Refining a small binder for a siderophore-interacting protein

The target was a siderophore-interacting protein from Dermabacter hominis, or possibly one domain of it. Its binding site combined strands, loops and a short stretch of helix, with several arginines among aromatic and other nonpolar side chains. The binder was a minibinder of 66 residues. None of these designs was made or tested, so every structure and every binding effect here is a computed prediction.

Target sequence: MSNITVSQGDGPMRVQVARSERISSCIQRVTFTGDYLARLRWRGFDQWVRLFLPTSDPMSLDHVPDRITRGTYARLLTVPARRRPSVRSYTLRAWRPEAGELDIDFVLHGDKGIAGPWAAATLEE

Starting binder: MFYKKGDIITNKKGNKWEVLEEMFSLETSKHFMYATVADKDDVLWNLSVHKKTGKVYINGEEVEVQ

Modelled complex:
Amino acid sequence: MSNITVSQGDGPMRVQVARSERISSCIQRVTFTGDYLARLRWRGFDQWVRLFLPTSDPMSLDHVPDRITRGTYARLLTVPARRRPSVRSYTLRAWRPEAGELDIDFVLHGDKGIAGPWAAATLEE
Amino acid sequence: MFYKKGDIITNKKGNKWEVLEEMFSLETSKHFMYATVADKDDVLWNLSVHKKTGKVYINGEEVEVQ
């Protein structure tokens, strides 16, 4: 399952991969969809968000708080790494509200980080 | 104008955000400084500051800085 959670601080958005495309030797473009994208606040350029990436634990994304505070973030980090989502910050590449599609570009750095390998492994849905 | 960890951003209405962590690794950082900020309730928001104009955006909305 290619579900992740996107957050702008509150109102988390559980989304699904619609498409994934290698656009260069080091960049994977992933397009996300989902009804929760109605919550997205878009100003049209250079916004960034937190991505919560699932682990092998099927319940990992259930740990994502509704509001990200210093306290709720600290509590998330008390969950063992194998059971909690990984958190990464990414800029938004494109938003197509009429199609309900959000693009994020992932830089692939070999073995560094979790988001790069996750993106490289994604399959078109 | 750049902010660093511990700085307080105050808008003209008196709202305050504490700068926490500057995000240097984002792909678009050559035009913007990015950071996490915390509001009065410790909710974490996204800061962008346009390096040329100094304009400040929190969660994508421009903030009139005091």
């Amino acid at each position: 399952m290619s579900n992740i959670t996107v957050s702008q601080g509150d109102g988390p958005m559980r989304v699904q991969v619609a498409r994934s495309e290698r656009i260069s030797s080091c960049i994977q473009r992933v397009t996300f969809t989902g009804d929760y994208l109605a919550r997205l606040r878009w100003r049209g350029f250079d916004q960034w968000v937190r991505l919560f990436l699932p682990t092998s634990d099927p319940m990992s994304l259930d740990h994502v708080p509704d509001r990200i505070t210093r306290g709720t973030y600290a509590r998330l980090l008390t969950v063992p790494a194998r059971r909690r989502p990984s958190v990464r910050s990414y800029t938004l590449r494109a938003w197509r509200p009429e199609a309900g599609e959000l693009d994020i570009d992932f830089v692939l750095h070999g073995d560094k980080g979790i988001a790069g390998p996750w993106a490289a492994a994604t399959l078109e849905e | 104008m750049f902010y660093k960890k511990g700085d307080i951003i105050t808008n003209k209405k008196g709202n305050k955000w504490e700068v926490l962590e500057e995000m240097f690794s984002l792909e678009t950082s050559k035009h913007f400084m990015y950071a996490t900020v915390a509001d009065k309730d410790d909710v974490l928001w996204n800061l962008s500051v346009h390096k040329k104009t100094g304009k400040v955006y929190i969660n994508g909305e421009e903030v009139e800085v005091q």

In the starting model, the binder's fourth strand lay along the target, with D42 and L44 making backbone hydrogen bonds to target R70 and I68. Binder Y34 and N46 rested against target W48, and a loop carrying L26, E27 and T28 reached toward target Y90, T91, V107 and D46. Each round changed the working design, meaning the best one so far, and was judged against it.

Round one tried L26M, and the variant was predicted to bind the target about as well as the working design. The loop leucine had rested against target Y90 and T91, whereas the more flexible methionine found no lasting partner. Binder D42 and V43 picked up contacts with target T69 and G9, which may have offset that loss. The leucine stayed.

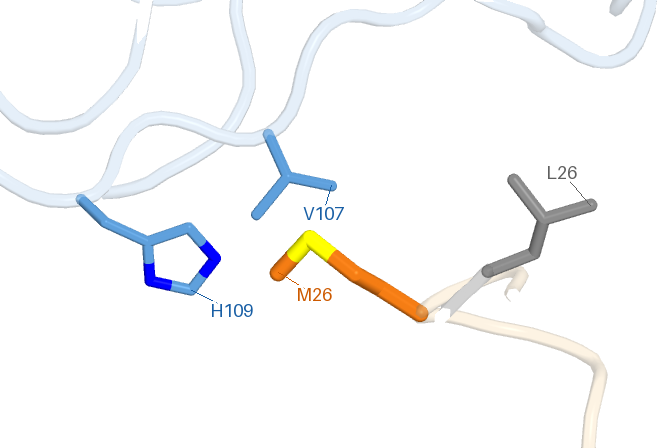
L26M near target V107 and H109, with the old binder laid onto the new pose; in the close-ups the old side chain is gray, the new one orange and the target's residues blue. Throughout, dashed lines are the polar contacts of just the one model drawn; only those that persist from model to model count as bonds in the text.

Round two's swap, V43E, showed essentially unchanged binding in the model. The valine, on the binder's fourth strand, had only grazed the target, and glutamate formed a salt bridge with target R67. Meanwhile binder Y34 and W45 lost close contact with target D46 and D10. A salt bridge has to repay the cost of drawing two charges partly out of water, and this one apparently brought no net profit. The swap was not kept.

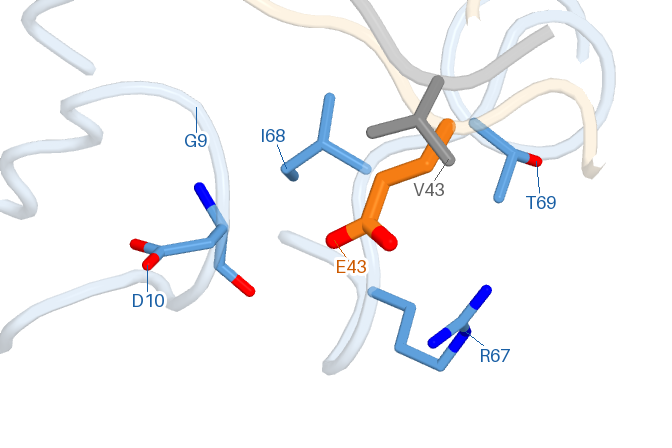
V43E with target G9, D10, R67, I68 and T69.

Following F32A and D41I, made together in round three, the target was expected to be bound far more weakly. The phenylalanine on the binder's third strand had lain against target F45 and D46, while the loop aspartate had just brushed target R67 and T69. The variant could not be placed on the target with confidence, so its contacts were unknown. Losing a large ring or losing a negative charge near an arginine could each have hurt. Both swaps were dropped.

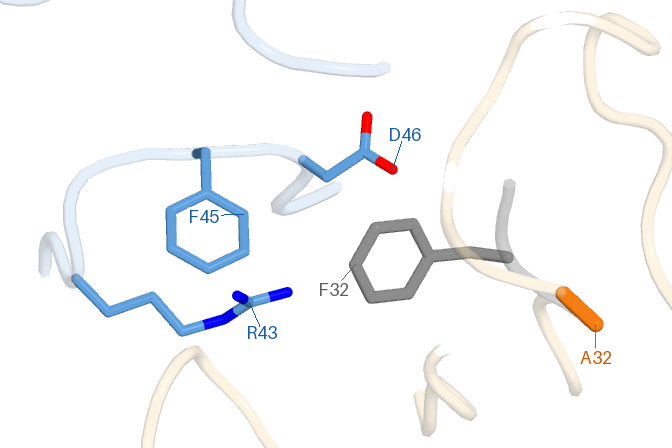
F32A with target R43, F45 and D46, the variant laid onto the earlier design's pose.

In round four, T28Y was predicted to gain a great deal of affinity. The loop threonine had hydrogen-bonded to target D46. Tyrosine instead lay against target I27 and V107, nonpolar side chains that suit a broad ring, and covering them was a likely source of the gain. The surroundings shifted too: binder F24 replaced M23 against target W48, E27 gained a hydrogen bond to target H109, and Y34 moved its hydrogen bond to the backbone of target D46. This became the working design.

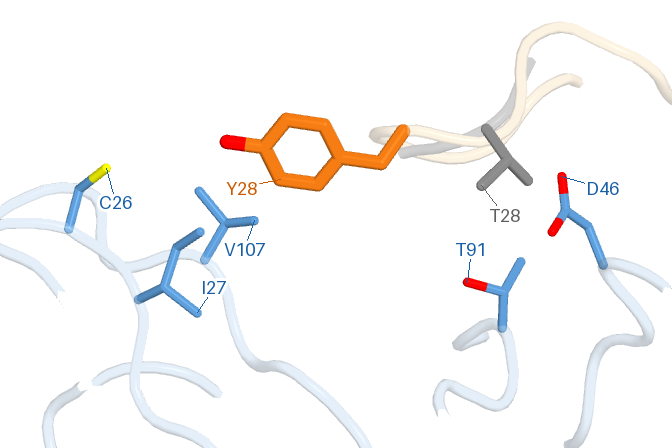
T28Y with target C26, I27, D46, T91 and V107.

Round five brought K30R, which was modelled as a far worse binder. The loop lysine had only skimmed target D46, and arginine made no consistent contact. Elsewhere, binder V43 and L44 lost their contacts with target D10 and Y73, and the Y34 hydrogen bond left the backbone of target D46 for its side chain. The contacts did not explain why so mild a swap cost so much. Lysine was retained.

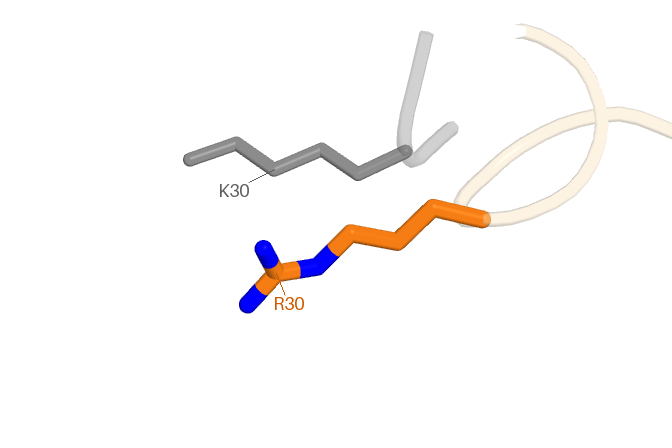
K30R, with no target residue close enough to be drawn.

The S48D variant of round six showed better predicted binding. Serine, on the binder's fourth strand, had hardly reached target F45 and W48. Aspartate settled against target R43, formed a salt bridge with it and hydrogen-bonded to the backbone of target W48. A short acidic side chain probably suited this spot because it could serve a positive charge and a backbone group at once. The swap joined T28Y in the working design.

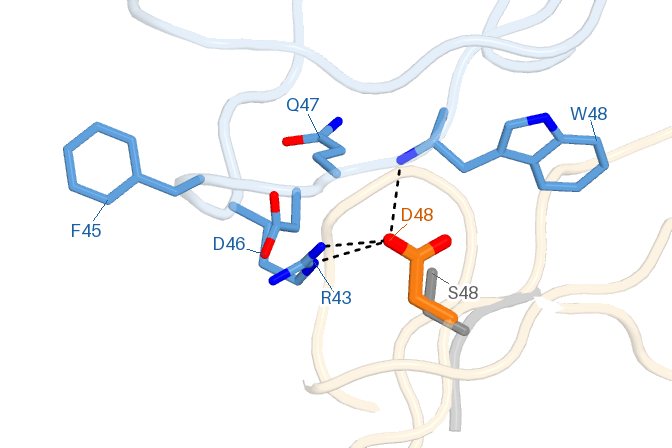
S48D with target R43, F45, D46, Q47 and W48.

After E61R in round seven, the target was expected to be bound about as well as before. The loop glutamate had formed a salt bridge with target R41. Arginine still lay against R41, now putting two positive charges close together, and binder Y34 lost touch with target T91. That a charge reversal mattered so little suggested the salt bridge had contributed little. The working design kept its glutamate.

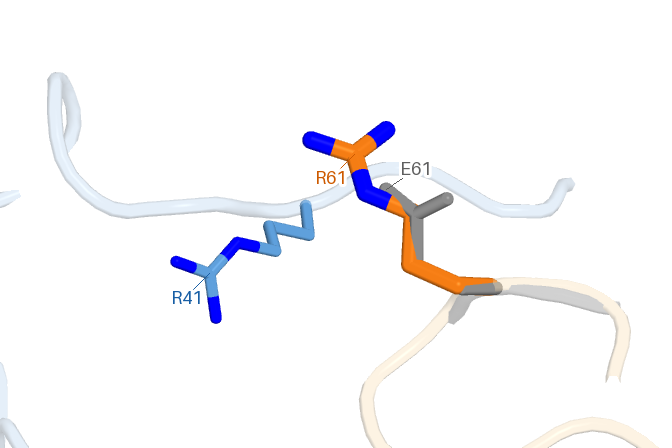
E61R with target R41.

Round eight combined D48G and Y57M, and the variant was predicted to lose much of its affinity. Glycine gave up the aspartate's salt bridge to target R43 and its hydrogen bond to the backbone of target W48. On the binder's fifth strand, tyrosine had also leaned against R43, and methionine did not hold that contact. The arginine thus lost two partners together, a plausible cause, though this round could not divide the blame. Neither swap was carried forward.

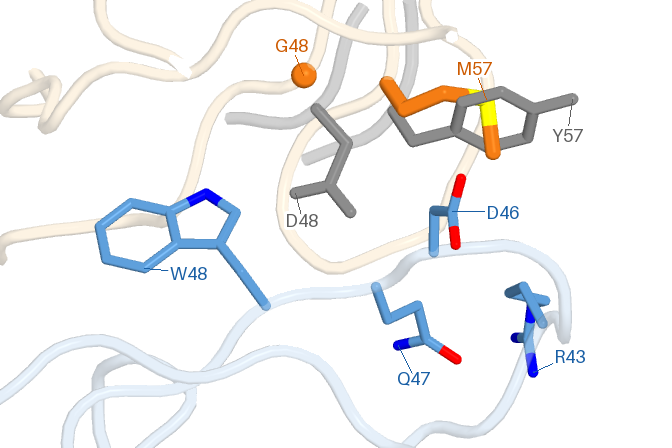
D48G and Y57M with target R43, D46, Q47 and W48.

In round nine, F32M came out about as good a binder as the working design in the model. By now the phenylalanine lay against target R43. Methionine kept that contact and added one with target D46, while binder Y34 slipped off target T91. A sizeable nonpolar side chain seemed to be enough here, with or without a ring. Phenylalanine remained.

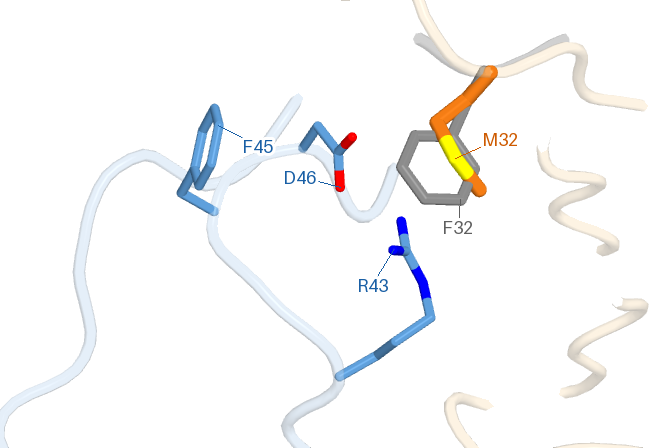
F32M with target R43, F45 and D46.

Round ten's N11D showed no real change in computed binding. This position was on the binder's first strand, and neither asparagine nor aspartate held any contact with the target. Binder Y34 again lost target T91, to no evident effect. The added negative charge presumably had no arginine within reach, and it was not adopted.

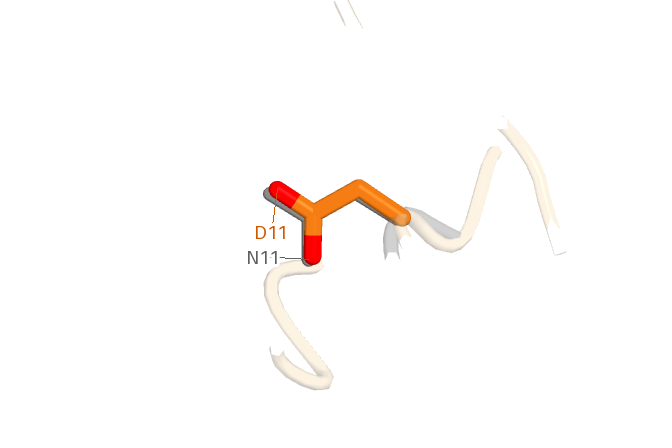
N11D, with no target residue close enough to be drawn.

Following M23L and N59G in round eleven, the target was predicted to be bound more tightly. Both positions were in binder loops. Neither methionine nor leucine at 23 stayed in contact with the target. At 59, asparagine had only grazed target Q8 and R41, whereas glycine hydrogen-bonded to both through its backbone. Binder L26 and Y34 lost contact with target Y90 and T91, respectively. Glycine may have let the loop come closer, but neither swap was tested alone, so the credit belonged to the pair. Both entered the working design.

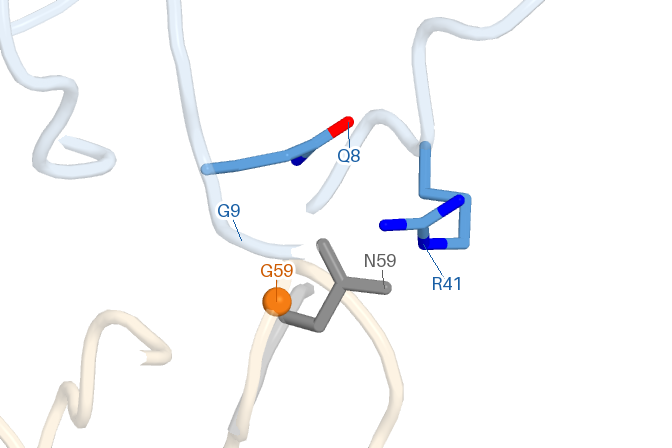
N59G with target Q8, G9 and R41.

Round twelve tried A35W, which was expected to lose affinity. On the binder's third strand, tryptophan made no more than the glancing contact with target W48 that alanine had made. Binder L23 replaced F24 against W48, and S29 and Y34 gained hydrogen bonds to target D46, but those from E27 to target H109 and from N46 to target R50 were lost. The bulky ring seemed to unsettle its surroundings without finding a place of its own. Alanine stayed.

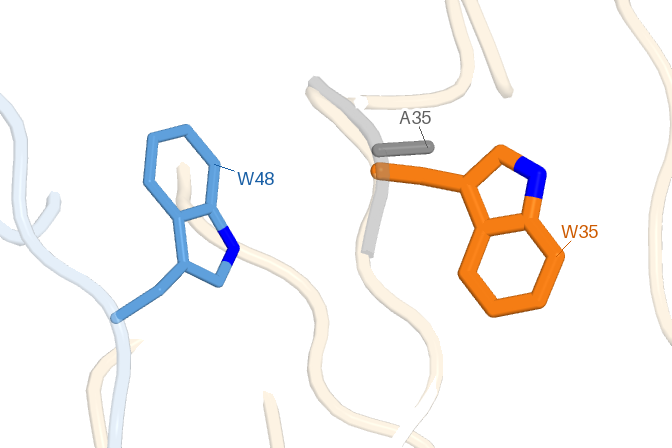
A35W with target W48.

The Y57W variant of round thirteen was modelled as about equal to the working design as a binder. Tryptophan lay against target R43 just as tyrosine had. Aromatic rings pair well with arginine's flat, charged end, and either one apparently sufficed. Tyrosine was kept.

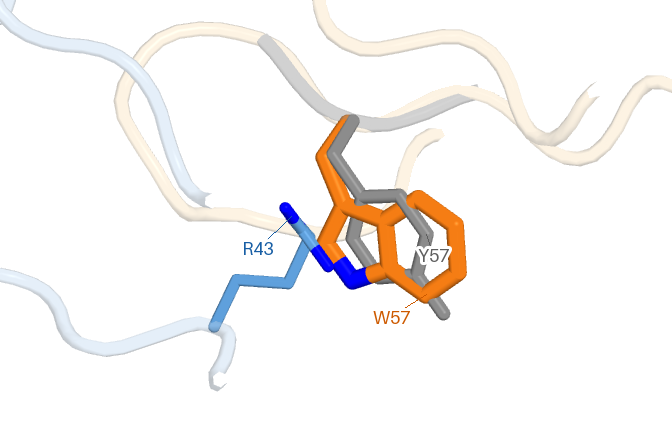
Y57W with target R43.

Round fourteen's D48S showed far poorer predicted binding. Serine only brushed target R43 and W48, losing the aspartate's salt bridge and hydrogen bond. Binder G59 also lost its backbone bonds to target Q8 and R41, and new contacts from binder L26, W45 and L47 did not compensate. Unlike round eight, this round isolated position 48, and it suggested that the aspartate helped seat neighbouring parts of the interface too. The aspartate stayed.

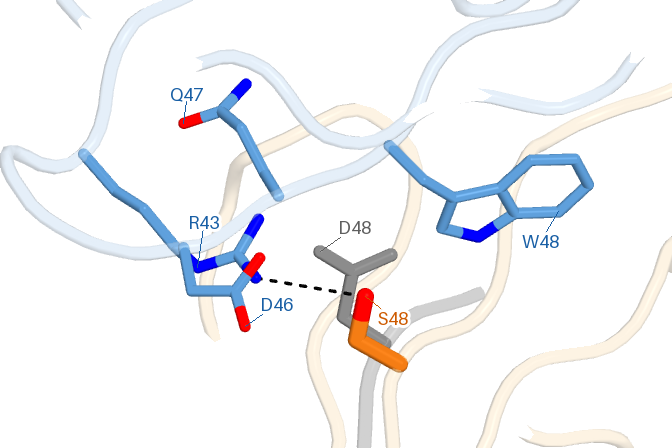
D48S with target R43, D46, Q47 and W48.

With T36R in round fifteen, the target was expected to be bound less well. Threonine, on the binder's third strand, had hydrogen-bonded to target R50. Arginine lay against target W48 instead. Giving up that bond and bringing a positive charge near another arginine probably outweighed the new contact, and the swap was set aside.

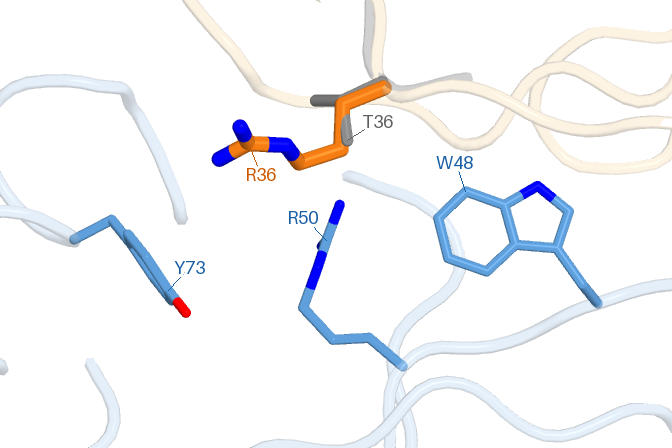
T36R with target W48, R50 and Y73.

Round sixteen paired L26E with E61D, and the variant was predicted to lose affinity. Leucine had nestled against target W48, S89 and T91, while glutamate reached only T91. At binder position 61, aspartate made a salt bridge with target R41, which the glutamate had by then only been touching. Binder L47 and D48 gained hydrogen bonds to target W48. A charge beside the tryptophan was a plausible problem, given that methionine at 26 and a charge reversal at 61 had been tolerated earlier, but the two swaps were not separated. Neither was kept.

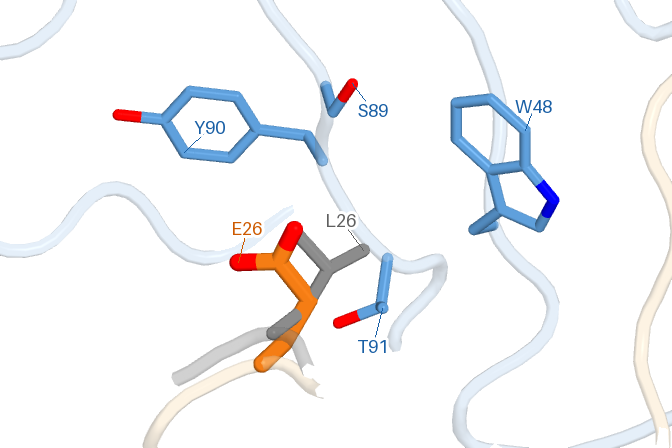
L26E with target W48, S89, Y90 and T91.

The best design overall was the one from round eleven, carrying M23L, T28Y, S48D and N59G. It was predicted to bind far better than the starting design, and its interface was modelled with confidence.

Final binder: MFYKKGDIITNKKGNKWEVLEELFSLEYSKHFMYATVADKDDVLWNLDVHKKTGKVYIGGEEVEVQ

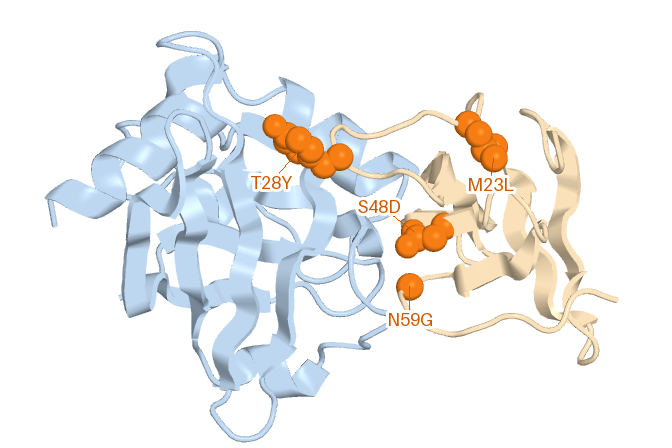
The whole final complex, with the target pale blue, the binder pale orange and the side chains that differ from the start as orange spheres.

For this target, the predictions favored an aromatic ring at binder position 28, against target I27 and V107, and an aspartate at 48, meeting target R43 and the backbone of target W48. Around R43 they accepted phenylalanine or methionine at binder position 32 and tyrosine or tryptophan at 57. They also favored threonine at 36, facing target R50, and glycine at 59 together with leucine at 23. The final model further relied on binder D42 and L44 pairing with the backbone of target R70 and I68, and on F24, L26, Y34 and N46 surrounding target W48, though most of these positions were never varied.

The predictions argued against serine at binder position 48, tryptophan at 35 and arginine at 30 or 36, and against the pairs F32A with D41I, D48G with Y57M, and L26E with E61D. Despite the site's many arginines, extra negative charge at 11 or 43 brought no predicted benefit. It helped at 48, where one short side chain could make both a salt bridge and a hydrogen bond to the target's backbone.